# A minibinder against a TonB domain from Henriciella

A tyrosine on a β-strand, lying beside a proline-rich loop, is the most distinctive residue of this site. The target was a TonB C-terminal domain-containing protein from Henriciella, and its partner a 68-residue minibinder. Nothing was measured at the bench: the structures and all effects on binding were computed.

Target sequence: MRRLVLSAAFAATAGIAAATPEDRDAQPINPPVPSYPIEAAMMNMPGACFVRFDVDVEGLPVNITATCTDAIFCSESKRAISRVFFAPKIVDGEPVMRTDVVYPLEYQLQVWDPELQRNVPKATRADAEQLPCEPVAVS

Starting binder: MEEPEFFIVYFKINLDFFEEDLDYDIDLIIEQMLEANADLGDYEILEIGVDIEDNYLHLRLKLKPKEQ

Predicted structure:
Amino acid sequence: MRRLVLSAAFAATAGIAAATPEDRDAQPINPPVPSYPIEAAMMNMPGACFVRFDVDVEGLPVNITATCTDAIFCSESKRAISRVFFAPKIVDGEPVMRTDVVYPLEYQLQVWDPELQRNVPKATRADAEQLPCEPVAVS
Amino acid sequence: MEEPEFFIVYFKINLDFFEEDLDYDIDLIIEQMLEANADLGDYEILEIGVDIEDNYLHLRLKLKPKEQ
């Protein structure tokens, strides 16, 4: 028999390369959405945290820890990250754990300025020290 | 100084962690803001703002004291 009509059609079955997922890092599907601690807002206290975590093969954050400029932001920052879903890291077509993600969170306010008759932003200083949210062993 | 009628609190989310072509669902973000801020004690949400500018996602809440 003559015409191998197969050449194009069965190459389409080999089109797996077009459907094969490329290697990728873990990618957040939704942003973290923190709540502002009311006590900090009443004090006009801005803040910043770094939240550290791993992303498991199902795309969930695990092993969540943080450092913050004030302990008042610790619980909320970790909670906000715990609600983020990720597309998992892919290596050779397989989901794998992604370790050591560091995600910054900033808590800012706008404070009324009676001289300017407007709200002006208030943010944490870039060089503000952050302290661990988790207890550490004392040696 | 007189007490303000409302607070404006503000979050900056660095988009460098997101892929450039990630499609942001603004309605979902607003729902998450409402969920995260469901219990503000003596305050309530007056306004919500969501903007994307300078490679940041800007989330704003205007909070007003509840009626006494």

Initially, the binder's first strand paired with the target strand carrying Gln108 and Gln110. The following binder loop covered target Tyr103, and the helix lay against target Pro31 and Val33. Each candidate was made from the best design so far, called the reference, and compared with it. All substitutions were in the binder.

## 1. Phe18 to Ile, Ile29 to Glu

In the predictions, Phe18 to Ile with Ile29 to Glu appeared to compromise binding severely. Phe18, in the loop, had rested on target Pro28, Asn30, Pro31 and Tyr103, and helical Ile29 on Pro31. The candidate could not be placed reliably. Both substitutions plausibly stripped nonpolar cover from the prolines.

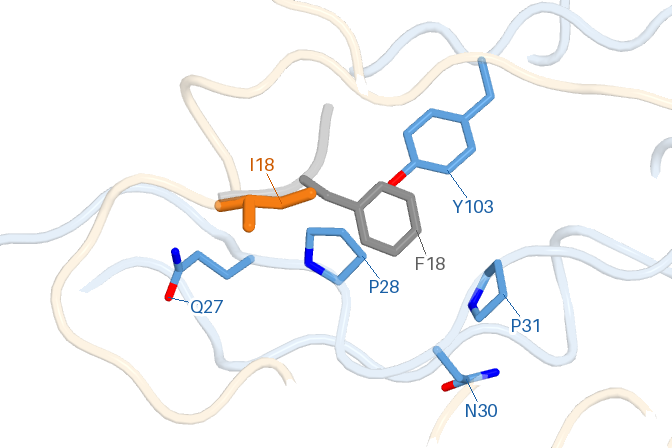
Phe18 to Ile, with the old side chain gray, the new one orange and target residues, including Pro28, Pro31 and Tyr103, blue. In every panel, a dashed line is a polar contact in that particular model; the discussion ignores those that don't recur across predictions.

## 2. Ile29 to Glu, Glu35 to Ala

Here Ile29 to Glu with Glu35 to Ala lowered predicted binding. These helix substitutions put a charge where target Pro31 had been covered and removed the carboxylate that paired with target Arg83. Either could have hurt, and no dependable pose emerged.

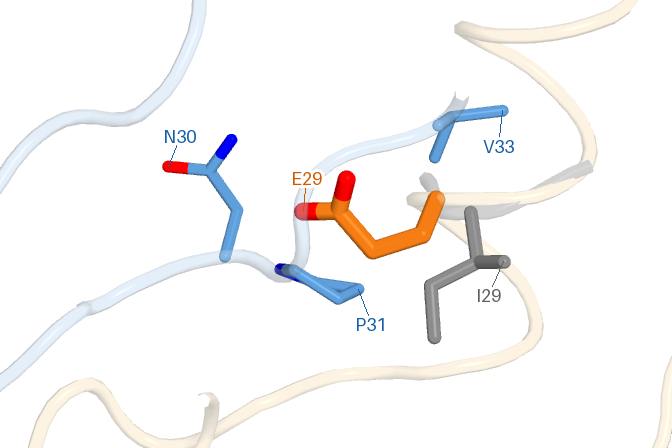
Ile29 to Glu, laid onto the earlier pose, near target Pro31 and Val33.

## 3. Met1 to Asn, Ile8 to Thr, Tyr10 to Val

Introduced into the reference, Met1 to Asn, Ile8 to Thr and Tyr10 to Val produced a predicted gain in binding, and all were carried forward. Thr8 and Val10 kept the backbone hydrogen bonds to target Gln110 and Gln108, although the tyrosine's packing against Gln108 went. Asn1 only grazed target Pro114. Small β-branched residues suit a paired strand, but no substitution can be credited alone.

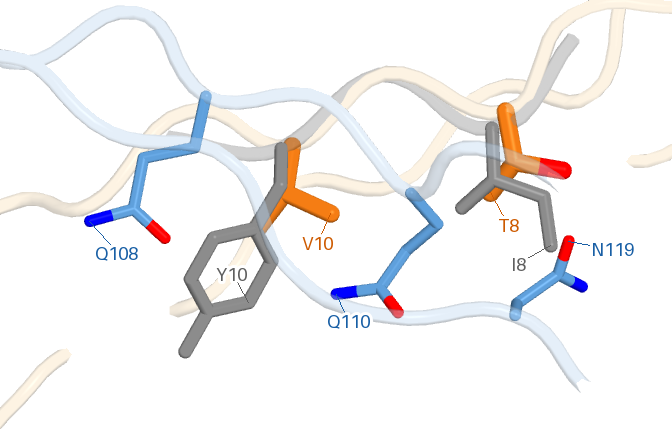
Tyr10 to Val and Ile8 to Thr beside target Gln108 and Gln110.

## 4. Val9 to Ile

Modelling Val9 to Ile suggested much poorer binding. From the first strand, Val9 had nestled against target Tyr36 and Leu109, whereas the variant found no convincing position. Isoleucine is just one carbon larger, so the space is probably tight.

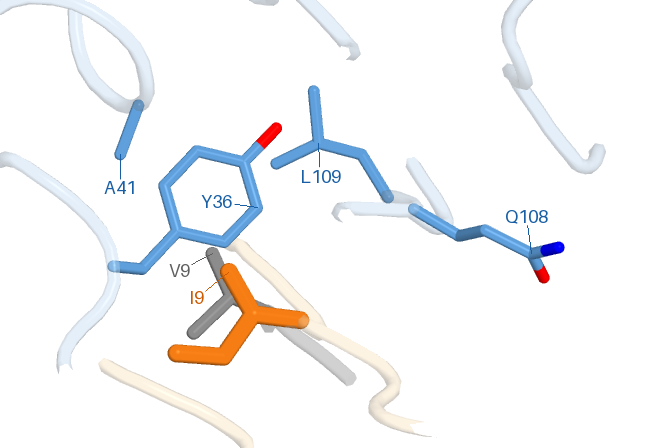
Val9 to Ile near target Tyr36, Ala41 and Leu109.

## 5. Thr8 to Leu, Ile13 to Met

The variant with Thr8 to Leu and Ile13 to Met was predicted to engage the target less strongly than the reference. Leu8 still touched target Gln110 but lost the backbone hydrogen bond, while Met13 stayed on target Pro32 and Tyr103. Binder Phe7, Val9 and Lys12 also lost contacts, suggesting that the whole strand had loosened.

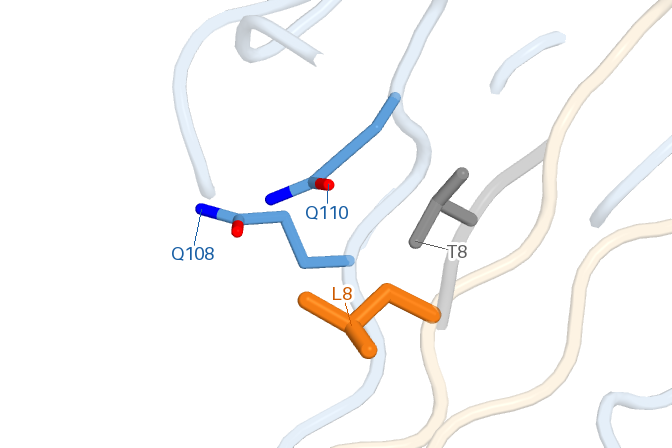
Thr8 to Leu near target Gln108 and Gln110, with the old binder laid onto the new pose.

## 6. Phe17 to Leu, Ala36 to Leu

Carrying Phe17 to Leu and Ala36 to Leu, the modelled complex appeared less stable than the reference. In the loop, Leu17 held target Tyr103 but exchanged Pro104 for Pro28. Leu36 pressed on target Val33 and Arg79, while its helix neighbours Met33 and Asn37 lost their packing. The added bulk may have propped the helix away.

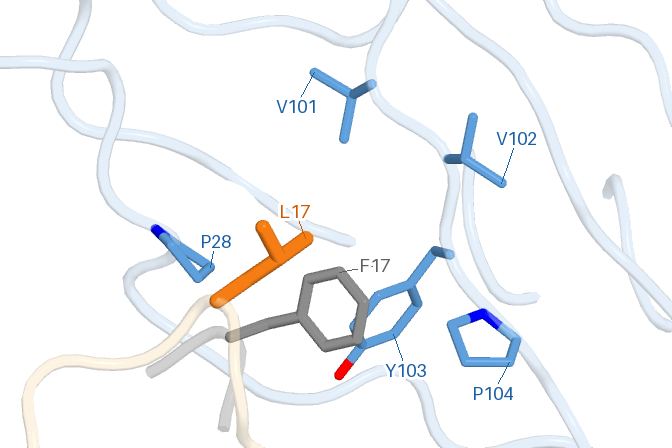
Phe17 to Leu among target Pro28, Tyr103 and Pro104.

## 7. Ala36 to Lys

By the calculation, Ala36 to Lys appeared to compromise binding badly. The alanine had sat just within reach of target Val33, Pro34, Ser35 and Arg79. No trustworthy pose was found, but a long cation would presumably fit poorly so near the target loop and an arginine.

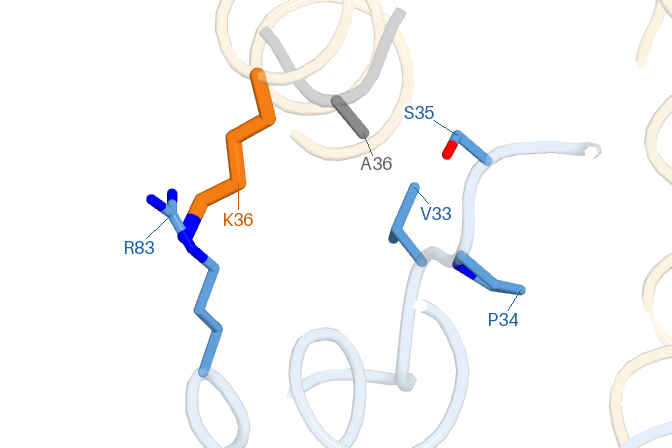
Ala36 to Lys, laid onto the earlier pose, near target Val33, Ser35 and Arg83.

## 8. Phe11 to Gln

Here Phe11 to Gln raised predicted binding and entered the reference. The ring had projected from the first strand against target Pro34, Ser35, Tyr36 and Tyr107. Glutamine preserved most of that packing and hydrogen-bonded to the backbone of Pro34 and Ser35. The gain could reflect those bonds, or simply relief from crowding.

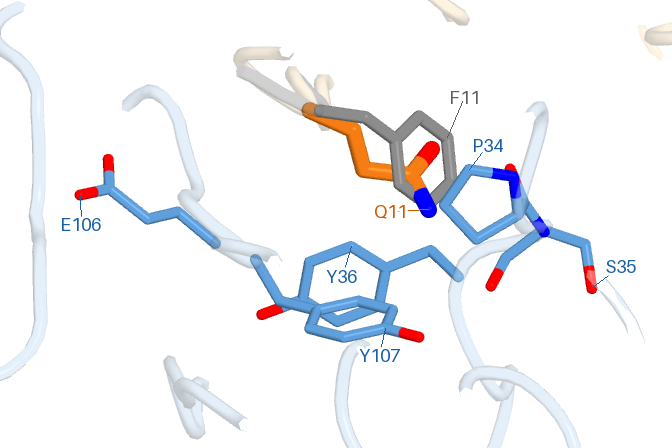
Phe11 to Gln against target Pro34, Ser35, Tyr36 and Tyr107.

## 9. Phe17 to Met, Leu59 to Ile

Introduced into the reference, Phe17 to Met and Leu59 to Ile produced a loss in computed binding. Met17 lay on target Pro28, Val101 and Tyr103 but left Pro104, while Ile59, on the third strand, kept target Val33. The salt bridge from binder Glu35 to target Arg83 disappeared. As with leucine, losing the ring beside Tyr103 is a plausible but unisolated cause.

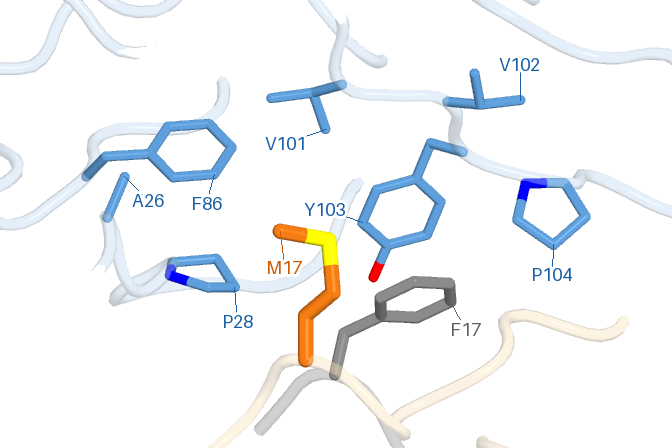
Phe17 to Met among target Pro28, Val101, Tyr103 and Pro104.

## 10. Val10 to Gln, Lys12 to Gln, Phe18 to Leu

Modelling Val10 to Gln, Lys12 to Gln and Phe18 to Leu suggested far poorer binding. On the strand, Gln10 added a hydrogen bond to target Gln108, which Gln12 now scarcely reached. Leu18 retained target Pro28 but gave up Asn30, Pro31 and Tyr103. Extra polar contact apparently could not repay the lost packing.

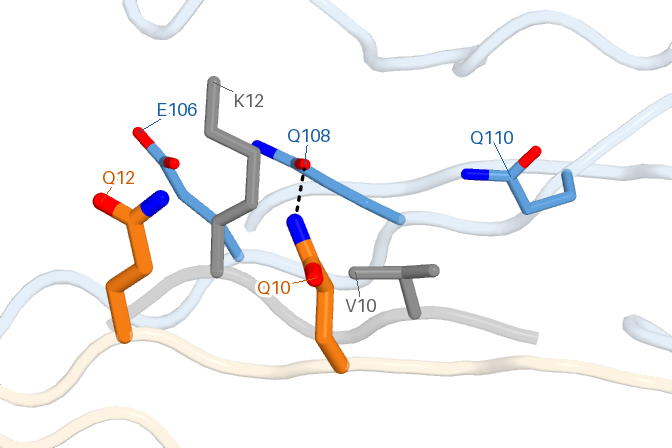
Val10 to Gln and Lys12 to Gln opposite target Glu106, Gln108 and Gln110.

## 11. Tyr43 to Phe

The Tyr43 to Phe variant was predicted to engage the target about as strongly as the reference, and was not kept. This second-strand ring stayed on target Ile38 and also reached Met42. The hydroxyl seems to matter little at that hydrophobic patch.

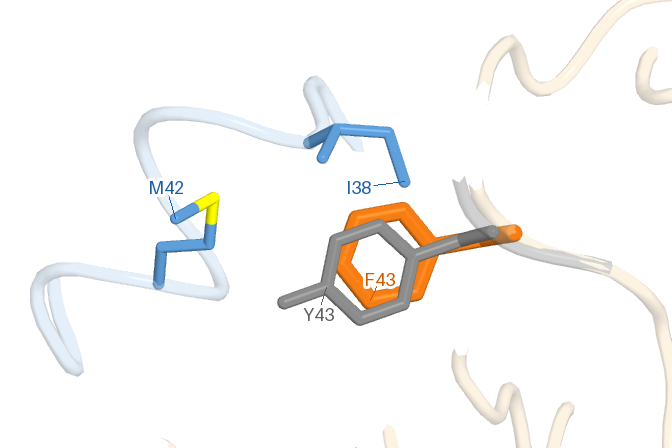
Tyr43 to Phe beside target Ile38 and Met42.

## 12. Ile13 to Phe

Carrying Ile13 to Phe, the computed complex appeared less stable than the reference. From the first strand, the ring kept target Pro32 but left Tyr103 for Pro34 and Leu105. Binder Asn14 lost its backbone hydrogen bond to target Tyr103, and binder Lys12 its packing on target Gln108. The larger side chain probably disturbed its neighbours.

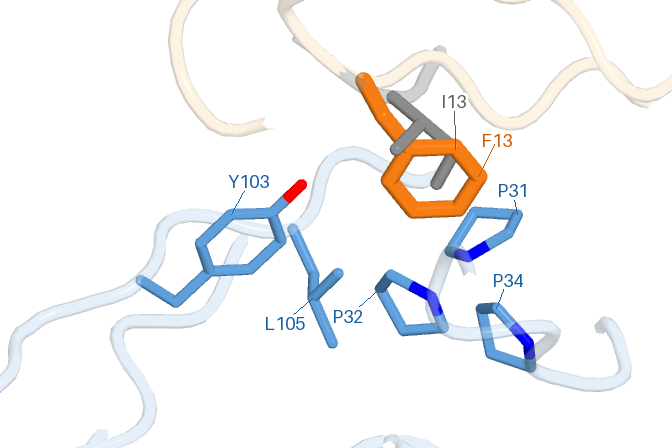
Ile13 to Phe among target Pro32, Pro34, Tyr103 and Leu105.

## 13. Gln32 to Glu

In the predictions, Gln32 to Glu appeared neutral, so the reference stood. Glu32 remained on target Val33 and formed a salt bridge from the helix to target Arg83. The cost of desolvating the charges may have cancelled their attraction.

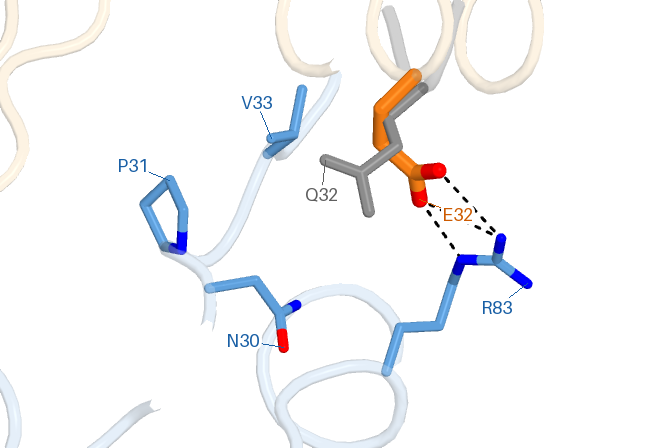
Gln32 to Glu near target Val33 and Arg83.

## 14. Gln32 to Phe, Glu35 to Phe

Here Gln32 to Phe with Glu35 to Phe sharply lowered predicted binding. Phe32 lay on target Asn30 and Pro31 instead of Val33, and Phe35 found no lasting partner to replace target Arg83. The binder shifted, drawing its Gln11 off target Pro34 and Tyr107. This helix edge seems better served by polar residues.

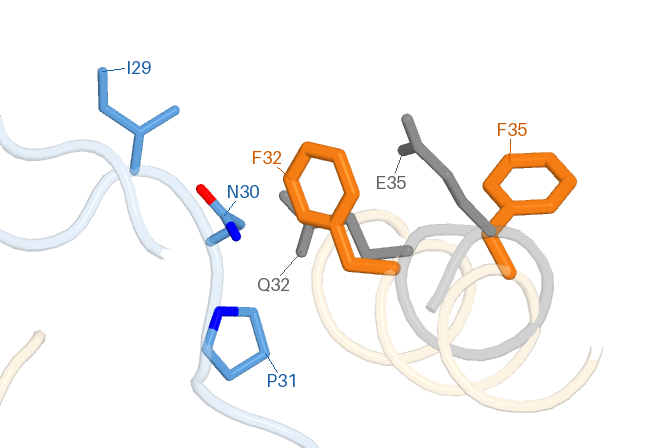
Gln32 to Phe and Glu35 to Phe with target Asn30 and Pro31, the old binder laid onto the new pose.

## 15. Val9 to Ile

Introduced into the reference, which now carried Gln11, Val9 to Ile again produced a large predicted loss in binding. Ile9 touched target Tyr36 but no longer Leu109, and binder Gln11 lost its hydrogen bond to target Ser35. The same result in a second background supports a size limit.

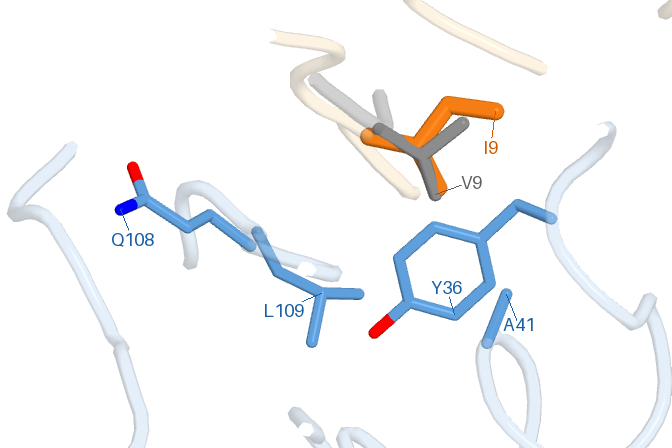
Val9 to Ile beside target Tyr36 and Leu109.

## 16. Pro65 to Arg

Modelling Pro65 to Arg suggested better binding, and this candidate became the reference. Neither residue made persistent contact with the target, so the interface does not explain the gain. Replacing proline restores a backbone NH, which might help the binder's third strand.

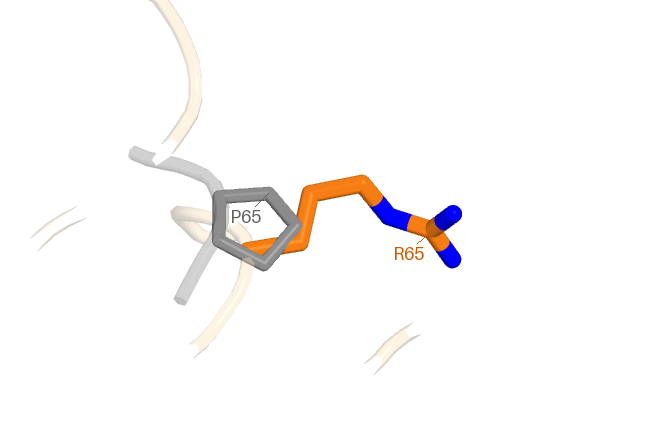
Pro65 to Arg, with no target residue close enough to draw.

## 17. Phe18 to Trp, Glu19 to Leu

The variant with Phe18 to Trp and Glu19 to Leu was predicted to bind about as strongly as the reference, and was set aside. Trp18 covered target Pro28, Asn30 and Pro31 as phenylalanine had, while Leu19 drew back from target Gln27. Either aromatic face seems to suit the prolines.

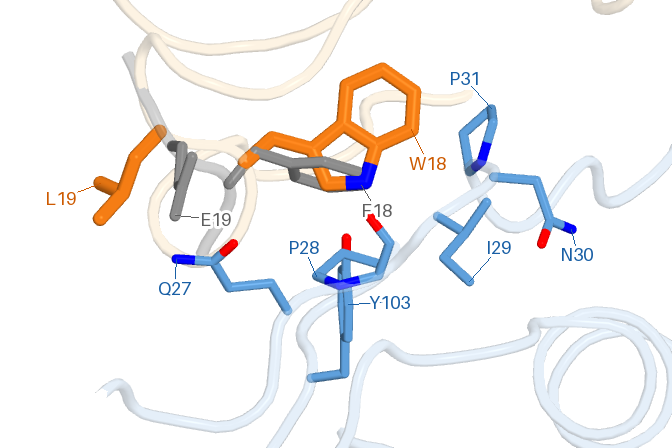
Phe18 to Trp and Glu19 to Leu along target Gln27, Pro28 and Pro31.

## 18. Phe7 to Ile, Gln11 to Val

Carrying Phe7 to Ile and Gln11 to Val, the modelled complex appeared more stable than the reference, and both were kept. Ile7 held target Ala41 and Met42 but released Ile38. Val11 fitted against target Pro34, Tyr36 and Tyr107 without glutamine's hydrogen bonds, which were thus dispensable in this combination. Both new residues are β-branched and may have steadied the first strand.

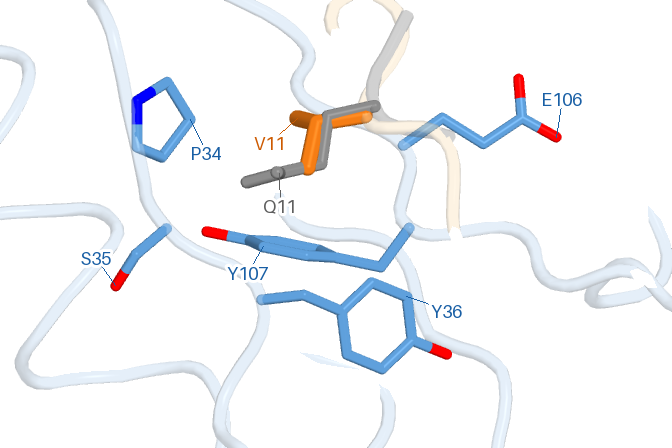
Gln11 to Val against target Pro34, Tyr36 and Tyr107.

## 19. Ile13 to Tyr

By the calculation, Ile13 to Tyr appeared to compromise binding. Tyr13 kept target Pro32 and Leu105 and hydrogen-bonded to the Pro32 backbone but, like phenylalanine, lost Tyr103. Together with the methionine candidate, this suggests a preference for isoleucine's compact, branched shape.

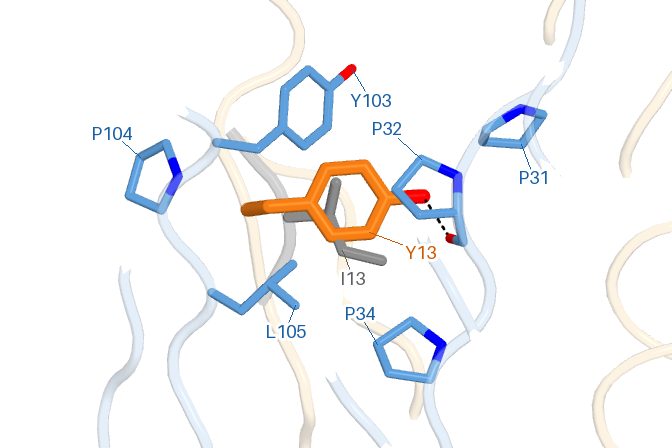
Ile13 to Tyr among target Pro32, Tyr103 and Leu105.

## The final design and what the target favors

Candidate 18 was the best overall, with predicted binding far better than the start and a confidently modelled interface. It carried Met1 to Asn, Phe7 to Ile, Ile8 to Thr, Tyr10 to Val, Phe11 to Val (by way of Gln) and Pro65 to Arg.

Final binder: NEEPEFITVVVKINLDFFEEDLDYDIDLIIEQMLEANADLGDYEILEIGVDIEDNYLHLRLKLKRKEQ

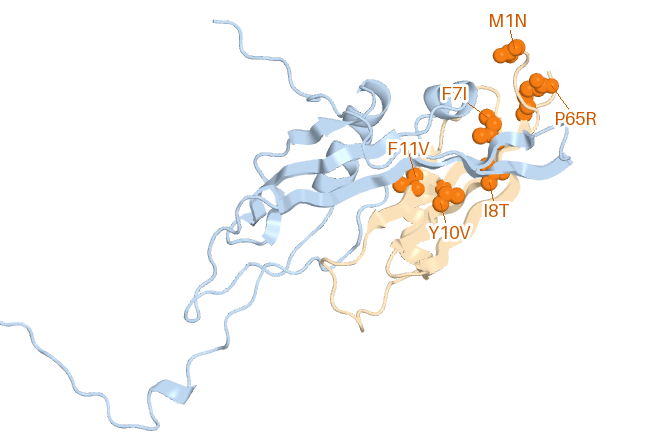
The final complex, target pale blue and binder pale orange, with side chains that differ from the start as orange spheres.

The predictions favor a binder strand rich in β-branched residues, paired through its backbone with target Glu106, Gln108 and Gln110. Along it they favor valine at 9 against target Tyr36, something smaller than phenylalanine at 11, and isoleucine at 13 between target Pro32 and Tyr103. On evidence from combined substitutions only, they also favor aromatic rings at 17 and 18 over target Tyr103 and the prolines, a hydrophobic residue at 29, and glutamate at 35, although its salt bridge was absent from the final model.

They disfavor extra bulk at binder positions 9, 13 and 36, and phenylalanines placed together at 32 and 35. An added hydrogen bond or salt bridge was an unreliable guide to predicted binding, and side-chain fit appeared to matter more.